# Tuning an antibody against an MbcA/ParS/Xre antitoxin

The target was an MbcA/ParS/Xre antitoxin family protein from Ningiella, possibly a single domain of it. The binder was an antibody Fv, and its site was a mostly helical surface mixing hydrophobic and charged side chains, edged by loops.

Target sequence: MKEIDNLIEHANSKSSQRLLDYLVMTMGDDAETINAWLNTPKKALKNQTPSEQLNTEEGCERVIAMLRKILEQDSRIG

Starting Fv: VH: EVKLVESGGGLVQPGGSRKLSCAASGFTFDDSIMAWVRQAPGKGPEWVAFIFQDGFLKYYADTVTGRFTISRENAKNTLYLEMSSLRSEDTAMYYCARVGSRYSPGFALDYWGQGTSVTVSS VL: DVVMTQTPLSLPVSLGDQASISCRSSQSLLHSNGNSFLHWYLQKPGQSPKLLIYKVSNRASGVPDRFSGSGSGTDFTLKISRVEAEDLGVYFCSQFLLGRITFGGGTKLEIK

Folding the sequences together gives this model.
Amino acid sequence: MKEIDNLIEHANSKSSQRLLDYLVMTMGDDAETINAWLNTPKKALKNQTPSEQLNTEEGCERVIAMLRKILEQDSRIG
Amino acid sequence: EVKLVESGGGLVQPGGSRKLSCAASGFTFDDSIMAWVRQAPGKGPEWVAFIFQDGFLKYYADTVTGRFTISRENAKNTLYLEMSSLRSEDTAMYYCARVGSRYSPGFALDYWGQGTSVTVSS
Amino acid sequence: DVVMTQTPLSLPVSLGDQASISCRSSQSLLHSNGNSFLHWYLQKPGQSPKLLIYKVSNRASGVPDRFSGSGSGTDFTLKISRVEAEDLGVYFCSQFLLGRITFGGGTKLEIK
Repeated sequence: MKEIDNLIEHANSKSSQRLLDYLVMTMGDDAETINAWLNTPKKALKNQTPSEQLNTEEGCERVIAMLRKILEQDSRIG
Repeated sequence: EVKLVESGGGLVQPGGSRKLSCAASGFTFDDSIMAWVRQAPGKGPEWVAFIFQDGFLKYYADTVTGRFTISRENAKNTLYLEMSSLRSEDTAMYYCARVGSRYSPGFALDYWGQGTSVTVSS
Repeated sequence: DVVMTQTPLSLPVSLGDQASISCRSSQSLLHSNGNSFLHWYLQKPGQSPKLLIYKVSNRASGVPDRFSGSGSGTDFTLKISRVEAEDLGVYFCSQFLLGRITFGGGTKLEIK
């Protein structure tokens, strides 16, 4: 069983692979760091956690958009 | 079967521009990260760029940053590479490649096209 | 940038020999979860590269079991237990780390 896949088992299946790619690109292949991020309330989500967003396609896209913004600020060129 | 077919190469003068295309079939194109890799004669491959499934996140090698733009049209199953300010060291075979997912094959380039040749000659 | 160094540059063999190719990275490729995104490709003359081994030791679809990969951290090895004519060509290792891909310079496997 894939360790990081367990953290988003509840995620909408259409977005789950892309979400994993964004998580790993942002934080590395590190389940502990990813789990902490997914379960920390965010102002941009009205103090809900990213994990709480993942049961709908719209919620997954919101989380992906957050990760994209983080990567744009910490871009390794692009 | 997965198929990637590059086109748009040719001879170009230094400082010139060229746009490469890659037609993809045999898989769900918008589910895959895609890449361009080049190989100069007698040399090993050099990664040029990759682009995420949704077209928003793009990474470039330092050697091409600011001169090359990767893009995709998911509705047309097509990947692009726009090259400008071309130099002699950009002379290479340019390959389109599919980037595999994290678990399998771990961001490996699991399918490559046949390549299209770009020659920058003064 | 992660530099990938392959040895030897050329490896002459007789058919049926065992072959061993080394790849070394300038920094560790080991993630905290035990994964390393270290891959091997074979490029036959006149062809594009084809994926052979991914994530150190996993054979790509259709790759015979005479190919095996091993290693950890910075040192990786590809072995061919019994070289066949179809195995001749140039082998490249590659790595993926933090959104960048780099390749080794290649090892040419050729007949003595």

All structures and outcomes here were predicted by computation, and none was measured. H: and L: mark the antibody's heavy and light chains, and unprefixed residues belong to the target. Numbering runs sequentially along each chain. Each round was compared with the working design, the best up to that point.

## Round 1: H:D54G

H:D54, in CDR-H2, formed salt bridges with R18 and R68 and a hydrogen bond to Y22. Replacing it with glycine caused a large predicted loss, and the variant could not be placed reliably on the target. Removing the carboxylate probably left both arginines without their partner.

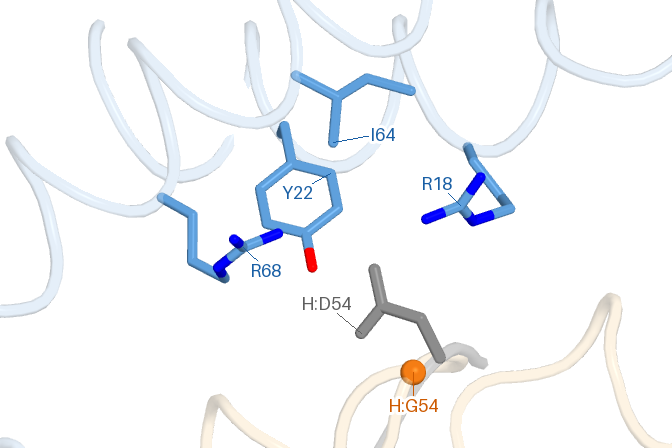
H:D54G near R18, Y22 and R68, with the old side chain in gray, the new in orange and target residues in blue. Each close-up shows one of several predicted models, with close polar atoms joined by dashes; only those that persist from model to model count as bonds in the text.

## Round 2: H:Y59N + H:Y103F

H:Y59, in CDR-H2, rested on M25, while H:Y103, in CDR-H3, lay against K2 and D5. Together the mutations were expected to reduce affinity. H:N59 made no lasting contact, and H:F103 touched L20 instead of its former partners. Either change could have been responsible.

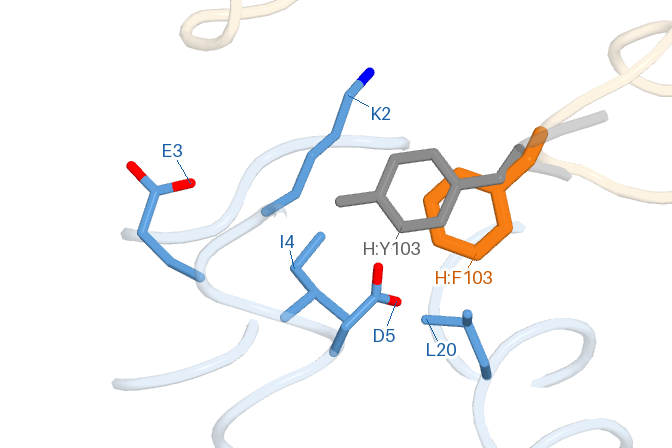
H:Y103F with K2, D5 and L20.

## Round 3: H:L57Y

H:L57, in CDR-H2, packed against Y22 and L71. Tyrosine was predicted to be harmless but no improvement, so leucine stayed. The ring kept both contacts and reached I77, suggesting that there was room here but that bulk alone earned little.

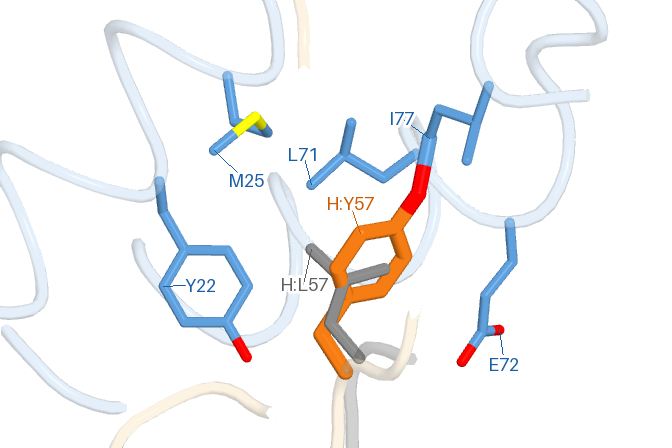
H:L57Y with Y22, L71 and I77.

## Round 4: H:Y59S

This mutation changed H:Y59, the ring against M25, on its own. The calculation disfavored it. Serine had no consistent target contact, so a short polar group apparently could not replace aromatic packing on methionine. The same problem may have contributed in round 2.

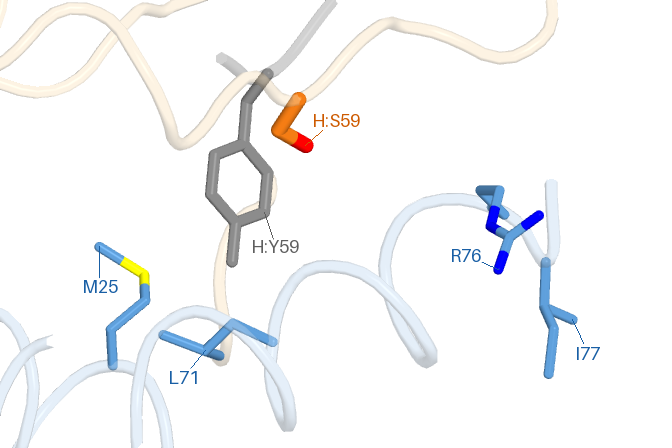
H:Y59S with M25 and I77.

## Round 5: H:L57M

The leucine against Y22 and L71 became methionine. This variant was predicted to bind more tightly and became the working design. H:M57 kept both contacts and added R68 and I77, although H:D54 lost its salt bridge to R68. A flexible, unbranched chain may have fitted this surface better than leucine or a rigid ring.

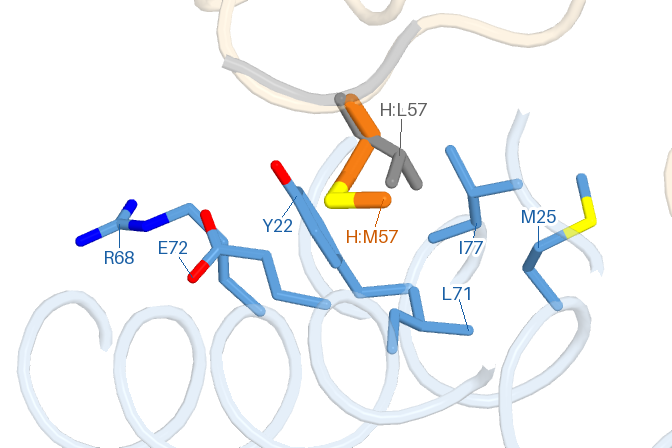
H:L57M with Y22, R68, L71 and I77.

## Round 6: H:F52V

H:F52, in CDR-H2, lay across D21, Y22 and M25. Valine was predicted to be very harmful, and no trustworthy complex emerged. Although hydrophobic, it was probably too small to span those three helix residues.

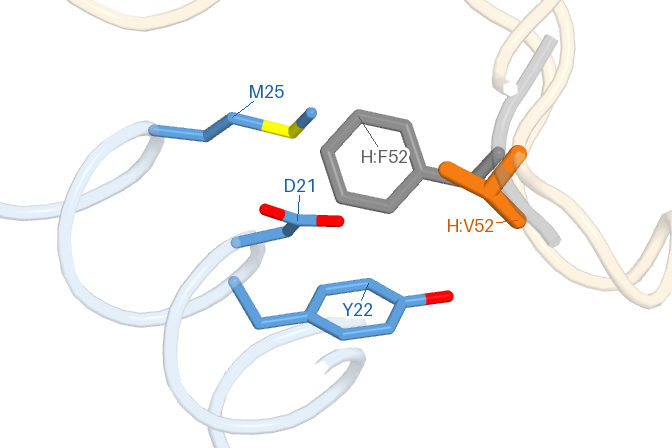
H:F52V with D21, Y22 and M25.

## Round 7: H:F56D + H:S101T

H:F56, in CDR-H2, leaned on R68, and H:S101, in CDR-H3, grazed Q17. The pair produced a predicted loss. H:D56 still touched R68 and formed a salt bridge with R18, while H:T101 remained marginal. However, H:D54 lost packing on R18 and Y22, and H:M57 left L71. A second acid may have disturbed the loop, though neither mutation was tested alone.

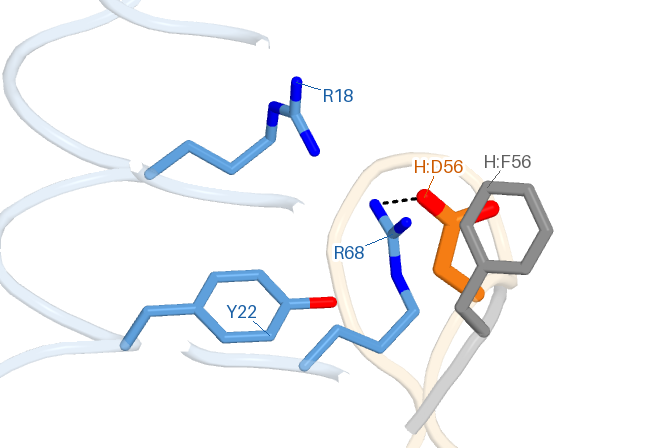
H:F56D with R18, Y22 and R68.

## Round 8: H:Y59K

In the working design, H:Y59 touched both M25 and I77. Lysine was expected to reduce affinity sharply. It only brushed D74, and nearby H:M57 lost R68 and I77. Like asparagine and serine, it seemed a poor substitute for a ring on this hydrophobic patch.

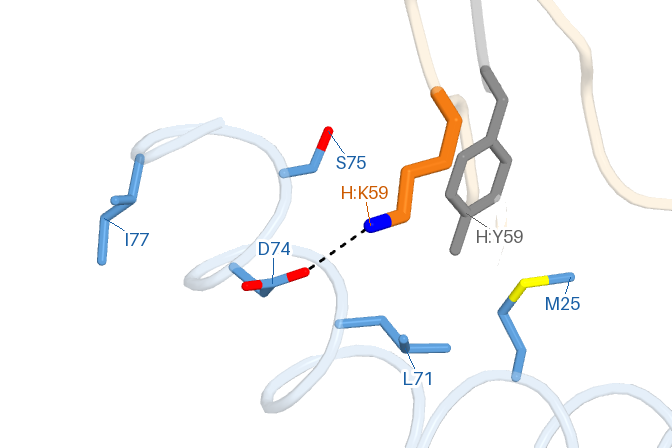
H:Y59K with M25, D74 and I77.

## Round 9: H:F52K

The phenylalanine covering D21, Y22 and M25 became lysine. The calculation strongly disfavored this and gave no dependable binding pose. Lysine might have paired with D21, but like valine it lacked the broad, flat face that this spot appeared to need.

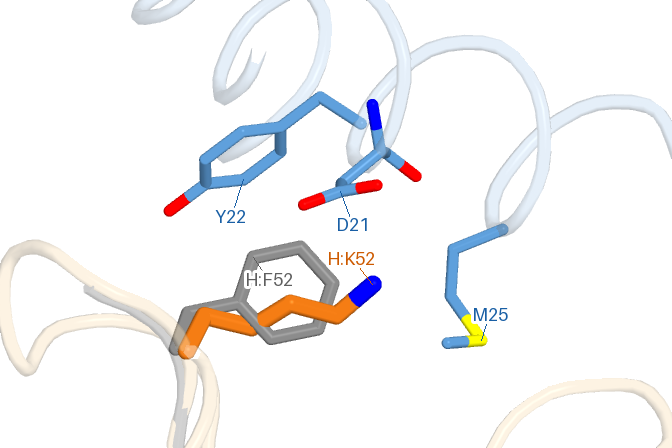
H:F52K laid onto the earlier design's pose, with D21, Y22 and M25.

## Round 10: L:F37R

L:F37, in CDR-L1, packed against D29 in a target loop. The arginine variant was predicted to bind much more weakly. It formed a salt bridge with D29, but L:N35 lost its hydrogen bond to that residue. The new charge pair probably could not repay the loss of both the ring and that bond.

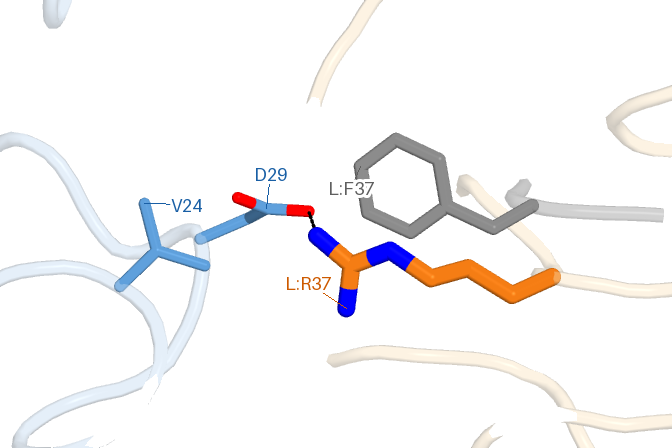
L:F37R with V24 and D29.

## Round 11: H:S32Y

H:S32, in CDR-H1, had no persistent contact with the target. Tyrosine gave a predicted gain and was carried forward. It touched Q17 only lightly, but both the H:D31 backbone and H:S101 gained hydrogen bonds to Q17. The benefit may have been indirect, with the ring settling the neighboring loops.

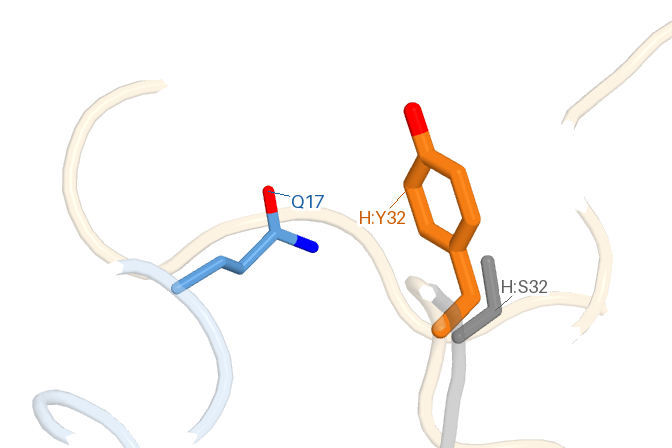
H:S32Y with Q17.

## Round 12: L:N33K + L:F37Y

Both CDR-L1 residues met D29, L:N33 through a hydrogen bond and L:F37 through packing. The combination was expected to enhance affinity and joined the working design. L:K33 touched D30 and formed a salt bridge with E32, while L:Y37 packed on V24 as well as D29. Elsewhere, H:S101 moved its hydrogen bond from Q17 to D21, and H:R102 lost its salt bridge to D29. Adding positive charge beside this acidic stretch while keeping a ring plausibly helped, but the credit could not be divided.

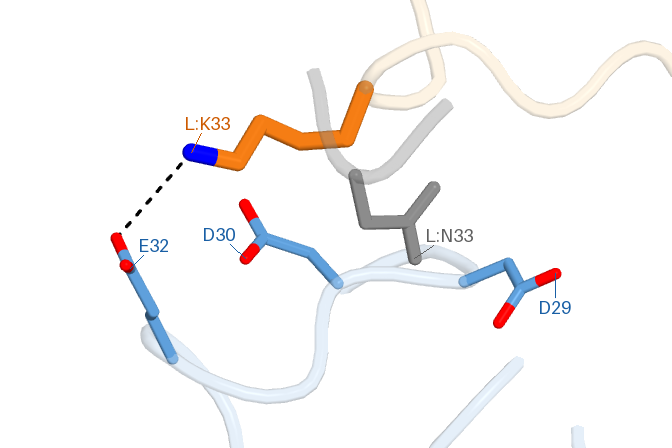
L:N33K with D29, D30 and E32, the old binder laid onto the new pose.

## Round 13: H:S101K

H:S101 now packed on Q17 and hydrogen-bonded to D21. Lysine brought a large predicted loss. It still touched Q17, but the bond to D21 disappeared, as did the contacts of H:D31 and H:Y32 with Q17. The long side chain probably crowded a spot suited to a small hydroxyl.

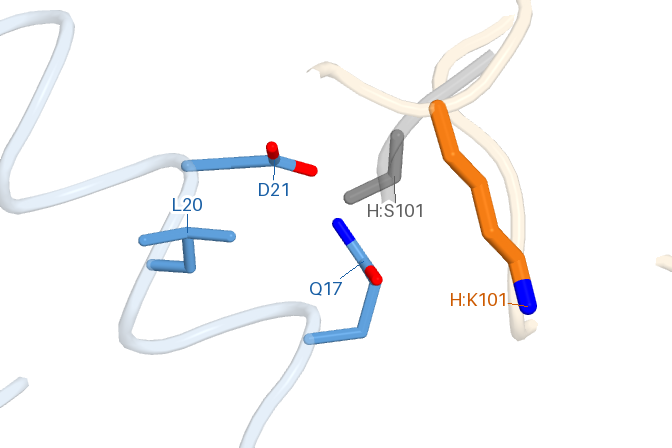
H:S101K with Q17, L20 and D21.

## Round 14: L:K33Y

L:K33 lay against D30 and paired with E32. Tyrosine was predicted to be very harmful. The binding pose shifted, with the ring meeting E3, I4 and A31 and the heavy chain losing contacts with Q17. A bulky, neutral ring apparently suited this acidic edge poorly.

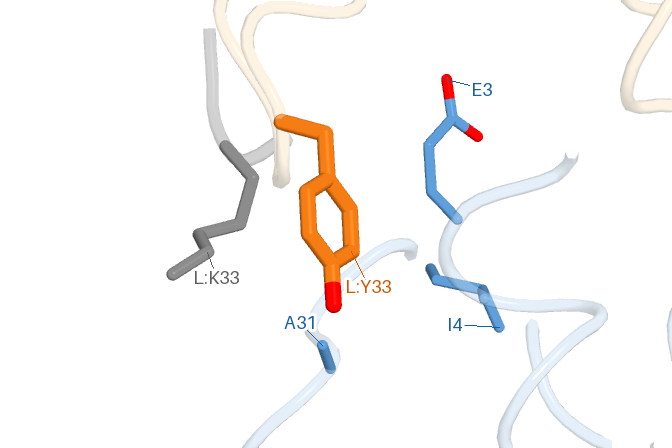
L:K33Y with E3, I4 and A31, the old binder laid onto the new pose.

## Round 15: L:F96W

L:F96, in CDR-L3, packed on M25. With tryptophan, the antibody was predicted to bind more weakly. The larger ring added V24, but H:D31 and H:Y32 lost Q17, and H:D54 lost its salt bridge to R68, which had returned in the working design. The extra bulk may have nudged the heavy chain out of position.

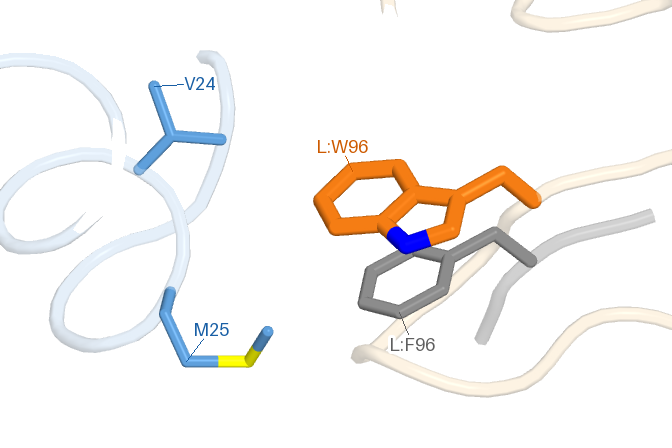
L:F96W with V24 and M25.

## Round 16: H:D54R

H:D54 bridged R18 and R68 and hydrogen-bonded to Y22. Reversing its charge was strongly disfavored by the calculation, and the binding pose became uncertain. Repulsion from the two arginines was a likely cause, though the glycine result suggested that losing the acid was damaging enough.

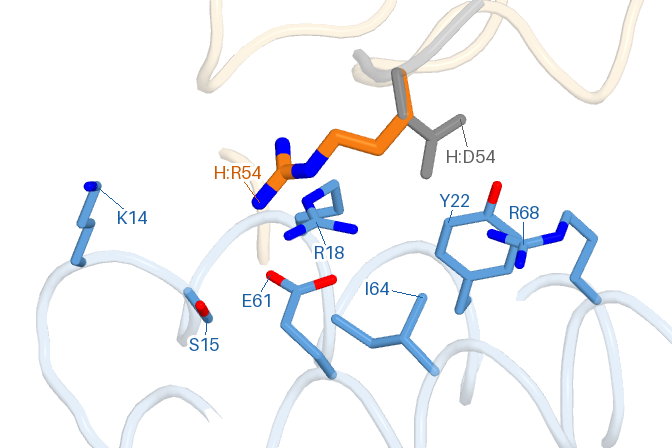
H:D54R laid onto the earlier design's pose, with R18, Y22 and R68.

## The final design

The best design came from round 12 and carried H:S32Y + H:L57M + L:N33K + L:F37Y. It showed a large predicted gain over the starting antibody, with a confidently modelled interface.

Final Fv: VH: EVKLVESGGGLVQPGGSRKLSCAASGFTFDDYIMAWVRQAPGKGPEWVAFIFQDGFMKYYADTVTGRFTISRENAKNTLYLEMSSLRSEDTAMYYCARVGSRYSPGFALDYWGQGTSVTVSS VL: DVVMTQTPLSLPVSLGDQASISCRSSQSLLHSKGNSYLHWYLQKPGQSPKLLIYKVSNRASGVPDRFSGSGSGTDFTLKISRVEAEDLGVYFCSQFLLGRITFGGGTKLEIK

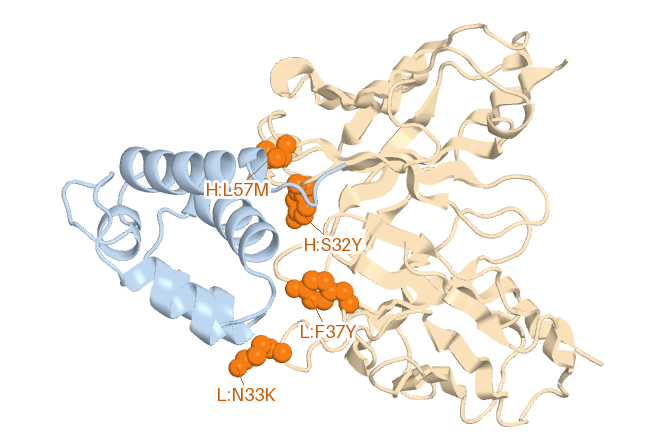
The final complex, with the target in pale blue, the binder in pale orange and side chains that differ from the start as orange spheres.

## What this target wanted

The predictions favored an acid at H:54, facing R18 and R68, and aromatic cover around M25: phenylalanine at H:52 and L:96, and tyrosine at H:59. Flexible methionine at H:57 was preferred against Y22 and L71. Around Q17 and D21, the calculation favored tyrosine at H:32 and a small serine at H:101. Near D29, D30 and E32, it favored lysine at L:33 together with tyrosine at L:37.

The predictions argued against removing or reversing the H:54 charge, and against trading interface rings for small or charged residues, even when a salt bridge resulted. They also disfavored lysine at H:101, tyrosine at L:33 and tryptophan at L:96. New contacts often came at the cost of existing ones, so each mutation had to be judged across the whole interface.